An antibody Fv against a PepSY domain-containing protein

The starting design was an antibody Fv that sat across a helix and several strands of a PepSY domain-containing protein from Rhodobacterales. All structures and binding effects described here were computed, and none was measured.

Target sequence: MRLVTLMLAIPALASPAVAHDRCTVPQDQRRPANELRAELKAKGWTVGKIELEEGCYEVRGEDQTGLSVEVLFDPASFQEIGRDD

Starting design: VH: QVQLVQSGAEVKKPGSSVKVSCKASGGSLYNLRTSWVRQAPGQGLEWMGGIIRVIGDENYAQKFQGRVTITADESSAYMELSSLRSEDTAVYYCATSGGNSKYPGMAYWGQGTLVTVSS VL: DIQMTQSPSTLSASVGDRVTITCRASQNVRNYVAWYQQKPGKAPNLLIYKASNLHTGVPSRFSGSGSGTEFTLTISSLQPDDLATYYCQQDQLPDTFGQGTKVEVK

Backbone model:
């Protein structure tokens, strides 16, 4: 007689994404935006306002070439998601 | 909507510090950018710094870097200014973005706190 | 820092006049400009956010326009209640305000 162990899959506790959100990182997994600010500054950016937009960190500022930009970053990996011009 | 009530007027001596409080009702400050703006008598508005707790970001104007500390919890924000001088005599305002507004702007303002620095 | 330069510094106009206040940014701020009204002895009130959006409860005689480096606040028909100082502000951190425009009603 073999006992079949029923493994209950515990659903991930991640918050459900809004249908149009481009970033789905749960709040407790986000890195502080001040860390993103420091990373971009080290790459030569002038960093202005950072806000939460579509679940991403939206950074306003100037990139390393001095171009005025509005860029979305993943709030955990800090990978660039997209740009608004 | 969010209503902001600030602590009372203060008279301070040069070299001391002041801490102004800003209590929110009708909403939480956690998700809002809270800014501190001052206005010297007869002068314009001057941004000092701001904080948004939900993303862990705080910023200060270069002029105040090293002298100002801004903190916030869910119900209150605080601004502490150290090494006071007579030119720091001003009305100090707290202000937040709108809780229901998608777009920025300082939609809600406290009543202001007069800080007088004199010998 | 981004400098915001308002003109004029003081303006006197009659009830019913069209009033225009300008604000110039020292560098491109896209449309991230707000306008505030401050009456004597009171905290500022938001009028316009994101260059052209009328804040809730603000009379429709107020409007904003512009992008990049040049912005305007217009009062289509000045009322006695519009006696105030008006400030523009850019919010690309560090935030900066214009020096203000005092509007006097004749």
């Amino acid at each position: 007689m073999r006992l079949v162990t029923l493994m209950l899959a515990i659903p991930a506790l991640a918050s459900p994404a809004v249908a149009h959100d481009r970033c789905t990182v749960p709040q407790d997994q986000r890195r502080p935006a001040n860390e993103l600010r420091a990373e971009l500054k080290a790459k030569g950016w002038t960093v202005g306002k950072i806000e939460l937009e579509e679940g991403c960190y939206e950074v306003r500022g100037e990139d390393q070439t001095g171009l005025s930009v509005e860029v979305l970053f993943d709030p955990a990996s800090f990978q660039e998601i997209g740009r608004d011009d | 909507q969010v209503q902001l009530v600030q602590s009372g007027a203060e008279v301070k001596k040069p070299g001391s510090s002041v801490k102004v409080s800003c209590k929110a009702s009708g909403g939480s400050l956690y998700n809002l950018r809270t800014s501190w703006v001052r206005q010297a008598p007869g002068q314009g508005l001057e941004w000092m710094g701001g904080i948004i707790r939900v993303i862990g970001d705080e910023n200060y104007a270069q002029k105040f870097q090293g002298r100002v500390t801004i903190t916030a919890d869910e119900s209150s924000a605080y601004m502490e200014l150290s090494s006071l001088r007579s030119e720091d005599t001003a009305v100090y305002y707290c202000a937040t973005s709108g809780g229901n507004s998608k777009y920025p702007g300082m939609a809600y303002w406290g009543q202001g706190t007069l800080v007088t620095v004199s010998s | 820092d981004i400098q915001m330069t308002q003109s004029p510094s003081t303006l006197s106009a009659s009830v019913g006049d069209r009033v225009t206040i300008t604000c110039r940014a020292s560098q491109n701020v896209r449309n991230y400009v707000a306008w505030y009204q401050q009456k004597p002895g009171k905290a500022p009130n938001l009028l316009i956010y994101k260059a052209s959006n009328l804040h809730t409860g603000v009379p429709s005689r107020f409007s904003g326009s512009g992008s990049g480096t040049e912005f305007t606040l217009t009062i289509s028909s000045l009322q006695p209640d519009d006696l105030a100082t008006y400030y523009c502000q850019q919010d690309q951190l560090p935030d900066t305000f214009g020096q203000g425009t005092k509007v006097e009603v004749k």

Binder residues are marked HC (heavy chain) or LC (light chain), unmarked residues are the target's, and numbering is sequential along each chain. CDR-H2 lay against the helix at A33, N34 and R37, while CDR-L1 and CDR-L3 covered the strands around K49, R60 and E70. Each mutant was compared with the parent sequence, meaning the best design up to that point.

LC D91→Y replaced an aspartate that made a salt bridge and a backbone hydrogen bond with K49. Predicted affinity fell sharply. The mutant could not be placed reliably on the target, perhaps because a bulky neutral ring both crowded the site and left K49 without its charge partner.

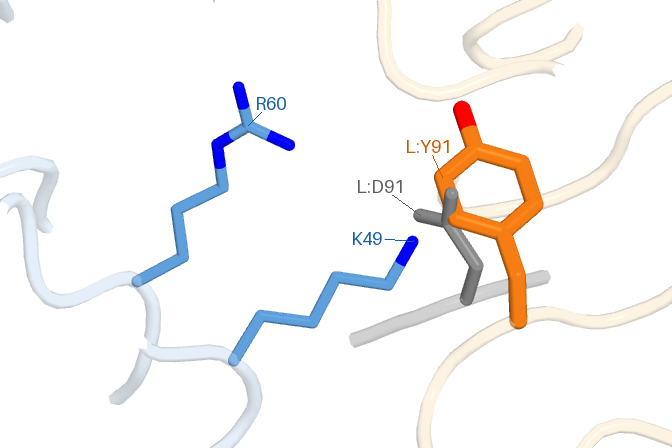
LC D91→Y near K49 and R60, with the old side chain in gray, the new one in orange and target residues in blue. Here and below, any dashes link polar atoms that lie close in one sampled model; the description keeps to bonds found in a majority of the models.

HC V54→G + LC Y32→W changed a valine that grazed R30 and a tyrosine that rested on R60 and hydrogen-bonded to E70. Predicted binding was essentially unchanged, and the parent sequence was kept. The glycine backbone bonded to R30, and the tryptophan lay against R60 and E70 without the hydrogen bond. Heavy-chain contacts were gained at R30, E51 and L52 and lost at Q27 and N34, possibly cancelling out.

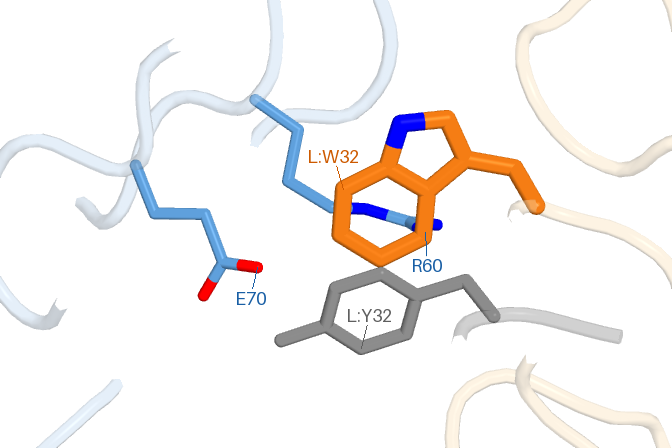
LC Y32→W beside target R60 and E70.

HC Y30→M + HC V54→P altered a tyrosine hydrogen-bonded to Q27 and the same valine near R30. This mutant was predicted to bind far worse. Proline touched Q27, methionine found no lasting partner, and HC D57 lost contact with A33 and N34. Proline may have distorted CDR-H2, although neither change was tested alone.

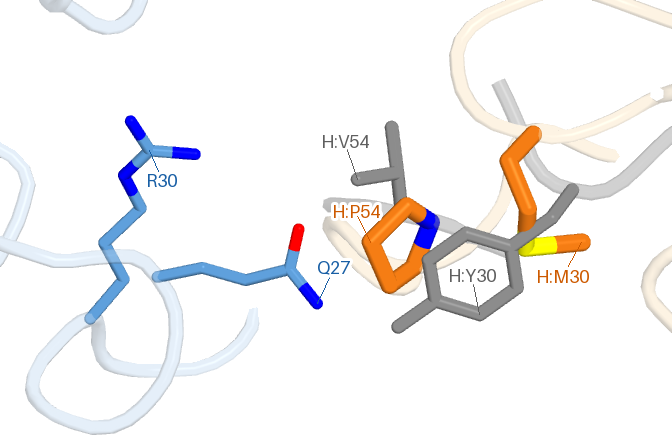
HC Y30→M + HC V54→P with target Q27 and R30.

LC R30→G removed a side chain that bonded to the S68 backbone and leaned on E70. Predicted binding was reduced. Glycine made no stable contact, and its flexibility may also have loosened CDR-L1.

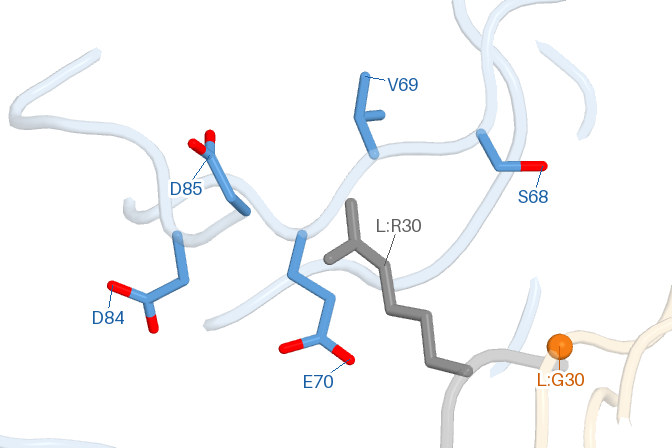
LC R30→G near target S68, V69, E70, D84 and D85.

HC R33→Y replaced an arginine that bonded to the I50 backbone and lay against the positively charged K49. Predicted affinity rose, and the mutant became the parent sequence. Tyrosine held no steady contact, and the LC D91 backbone bond to K49 disappeared, so the gain probably came from relieving repulsion between like charges.

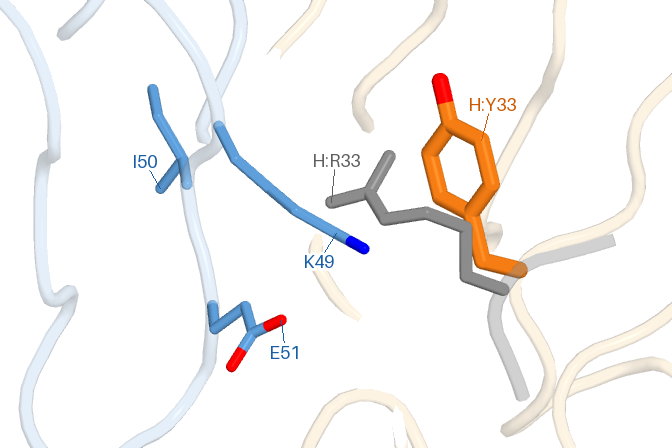
HC R33→Y beside target K49, I50 and E51.

HC G56→S added a side chain where glycine made backbone-to-backbone hydrogen bonds with A33 and N34. By the model, the mutant was about as likely to bind, and it was not carried forward. Serine touched P32 and kept only the N34 bond, while light-chain bonds to E62 and K49 were lost, suggesting an even trade.

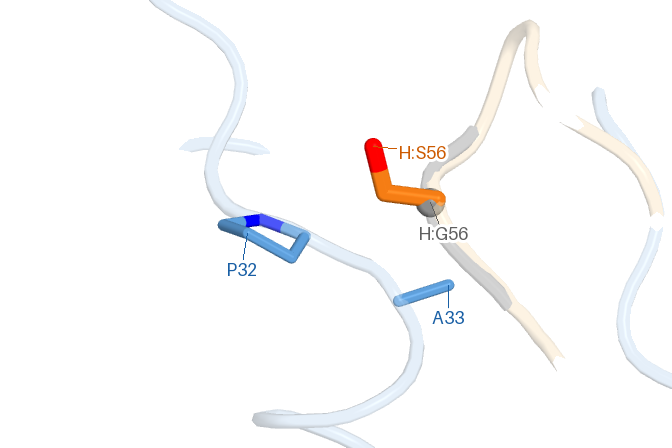
HC G56→S next to target P32 and A33.

HC I55→L + LC Y32→H changed an isoleucine nestled among A33, I50, L52 and Y57, along with the tyrosine on R60 and E70. The pair was predicted to bind worse. Leucine kept the backbone bond to A33, but its side chain met only E51 and Y57. Histidine still touched R60 and bonded to E70, and HC K102 gained a salt bridge to E53. A poorer fit to the hydrophobic patch was a plausible cause, though the smaller ring at LC 32 may have contributed.

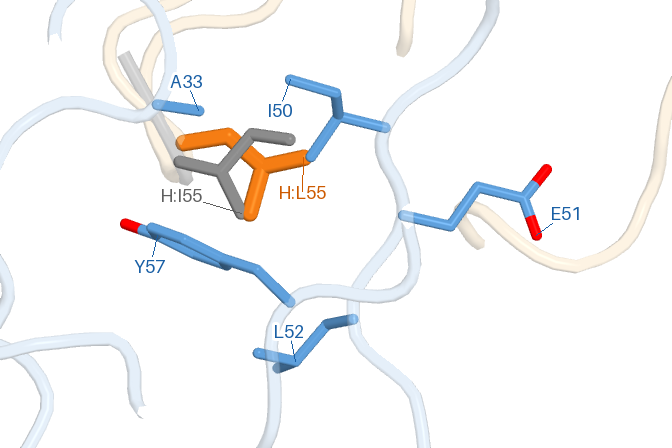
HC I55→L among target A33, I50, E51, L52 and Y57.

HC G56→R replaced the glycine whose backbone paired with A33 and N34. Predicted binding was improved, and the change joined HC R33→Y in the parent sequence. Like serine, arginine touched P32 and kept the N34 bond, but it also hydrogen-bonded to the R30 backbone. That extra reach may explain the difference.

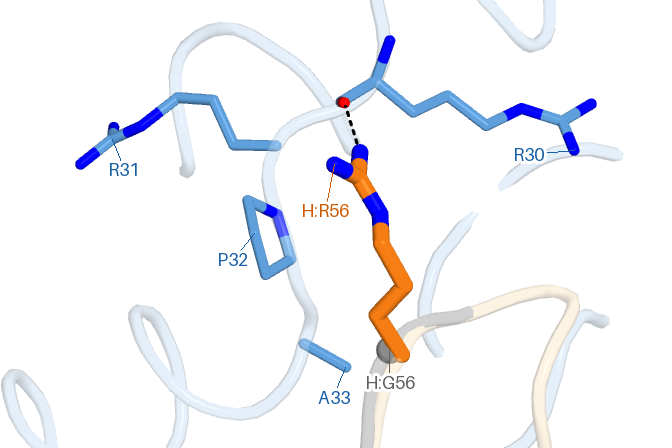
HC G56→R along target R30, R31, P32 and A33.

LC D91→S changed an aspartate that, in this parent sequence, only brushed K49. Predicted affinity fell. Serine brushed K49 too, and LC Y32 gained a bond to R60, so the contacts did not explain the result. Together with the tyrosine mutant, it suggested that negative charge mattered near K49 and R60.

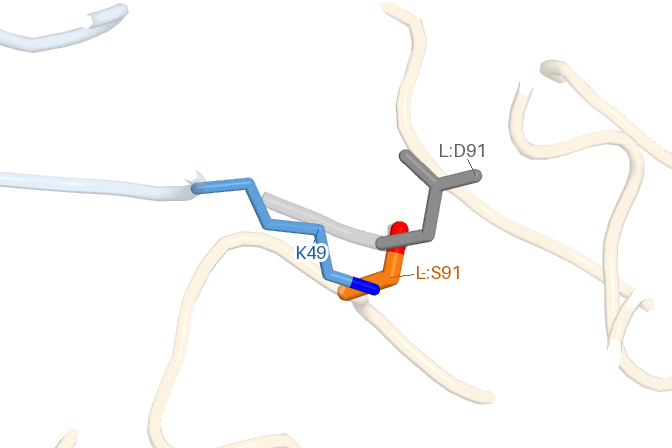
LC D91→S beside target K49.

HC D57→Q replaced an aspartate that sat against A33 and formed a salt bridge with R37. The mutant was much less likely to bind, by the model. Glutamine turned to I50, touching it and bonding to its backbone. The bonds from HC R56 to N34 and HC N59 to R37 were lost, as was a salt bridge from LC R30 to E70. The charge pair with R37 had probably anchored the surrounding interface.

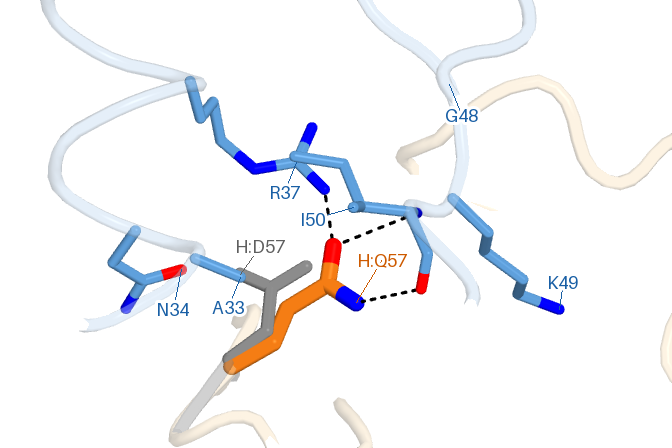
HC D57→Q with target A33, N34, R37, G48, K49 and I50.

HC N59→H altered an asparagine hydrogen-bonded to R37. Predicted binding was reduced. Histidine only skimmed R37, presumably because its ring could not reproduce the amide's bonding geometry.

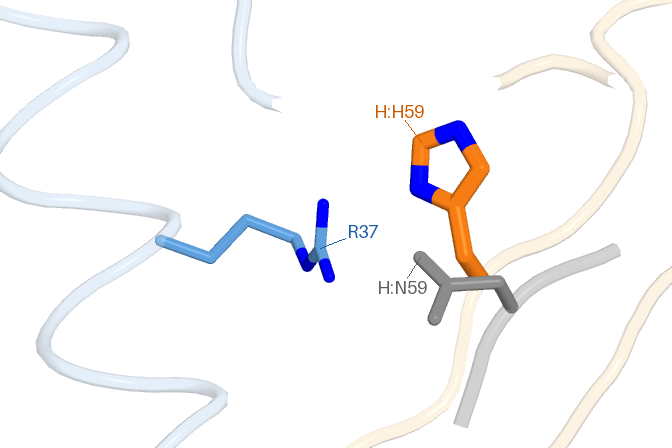
HC N59→H next to target R37.

LC R30→S shortened an arginine that by now hydrogen-bonded to S68 and formed a salt bridge with E70. Predicted affinity stayed about level, and the parent sequence was retained. Serine had no lasting contact, while HC D57 gained a bond to N34. The arginine's contacts thus seemed dispensable, and glycine's earlier cost may have reflected loop flexibility or the different parent sequence.

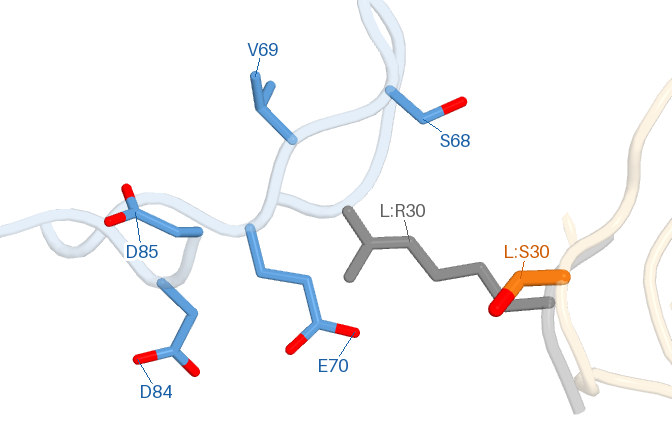
LC R30→S near target S68, V69, E70, D84 and D85.

LC Y32→W + LC Q92→H changed the tyrosine touching R60 and bonded to E70, and a glutamine bonded to R60. The mutant was predicted to bind better, and both changes entered the parent sequence. Tryptophan covered R60 and E70 and kept the E70 bond. Histidine lay against R60 and G61, bonding to the G61 backbone and to S68. Other residues gained packing at E51, R37 and S68, while LC L93 left K49. Tryptophan had appeared in a neutral pair before, which hinted at a role for histidine, but their contributions were not separated here.

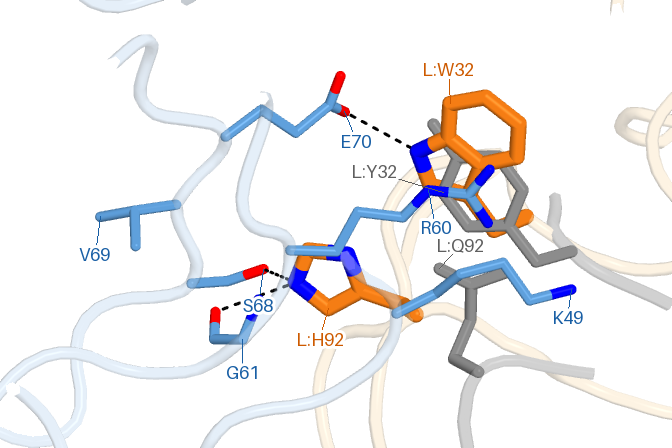
LC Y32→W + LC Q92→H among target K49, R60, G61, S68, V69 and E70.

LC H92→S took that histidine away from R60, G61 and S68 while leaving the tryptophan in place. Predicted affinity dropped. The binder shifted, serine made only glancing contact with V47, G48 and R60, and CDR-L1 lost contacts at S68 and E70, including the tryptophan's hydrogen bond. Histidine therefore appeared to help seat the light chain.

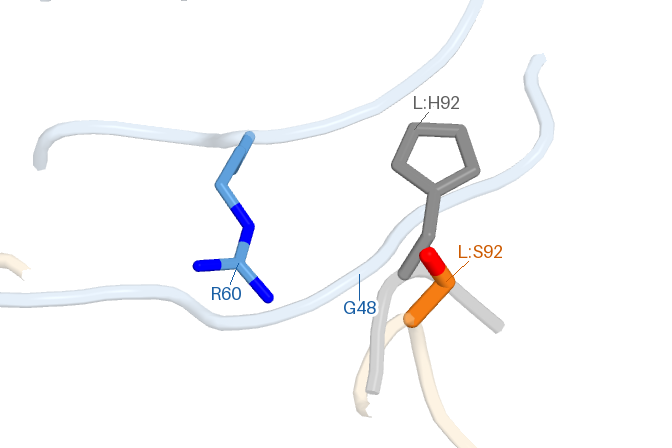
LC H92→S near target G48 and R60, with the old binder overlaid on the new pose.

HC N31→R + HC S101→P changed residues that had no stable contact with the target. Predicted binding was about the same, and neither change was kept. Arginine just reached Q27 and proline just reached E51, so both positions were probably too peripheral to matter much.

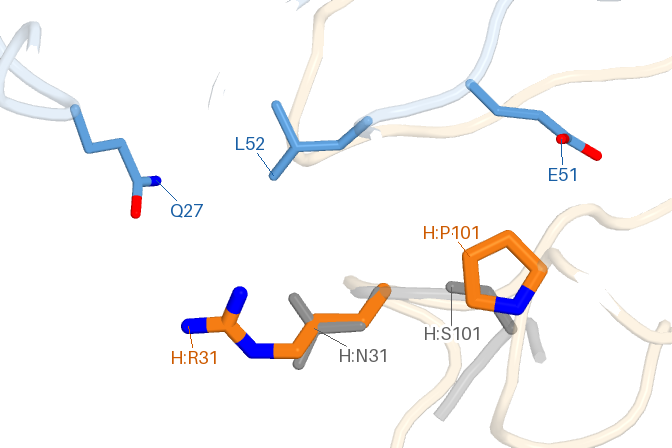
HC N31→R + HC S101→P with target Q27, E51 and L52.

The best design overall carried HC R33→Y + HC G56→R + LC Y32→W + LC Q92→H. It was predicted to bind far better than the starting design, and its interface was modelled with confidence. In that complex, HC Y33 rested against K49, and LC D91 formed salt bridges with K49 and R60.

Final design: VH: QVQLVQSGAEVKKPGSSVKVSCKASGGSLYNLYTSWVRQAPGQGLEWMGGIIRVIRDENYAQKFQGRVTITADESSAYMELSSLRSEDTAVYYCATSGGNSKYPGMAYWGQGTLVTVSS VL: DIQMTQSPSTLSASVGDRVTITCRASQNVRNWVAWYQQKPGKAPNLLIYKASNLHTGVPSRFSGSGSGTEFTLTISSLQPDDLATYYCQQDHLPDTFGQGTKVEVK

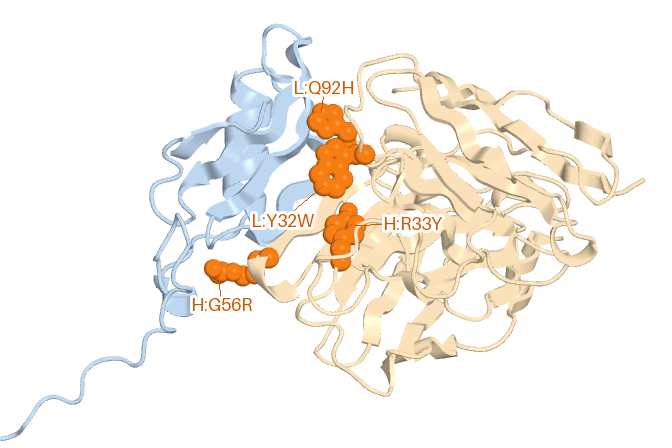
The whole final complex, with the target in pale blue, the binder in pale orange and side chains that differ from the start as orange spheres.

The predictions favored a binder that held the helix with CDR-H2 and the strands with the light chain. On the heavy chain, this meant isoleucine at HC 55 for the hydrophobic patch, a long hydrogen-bond donor at HC 56, aspartate at HC 57 and asparagine at HC 59 facing R37, and an uncharged aromatic at HC 33. On the light chain, it meant an acid at LC 91 near K49 and R60, with histidine at LC 92 and tryptophan at LC 32 together covering R60, G61, S68 and E70. The predictions argued most strongly against losing the acid at HC 57, putting a bulky neutral ring at LC 91, or combining methionine at HC 30 with proline at HC 54. They also disfavored positive charge at HC 33 beside K49, a small side chain at LC 92, and glycine at LC 30, where serine was tolerated.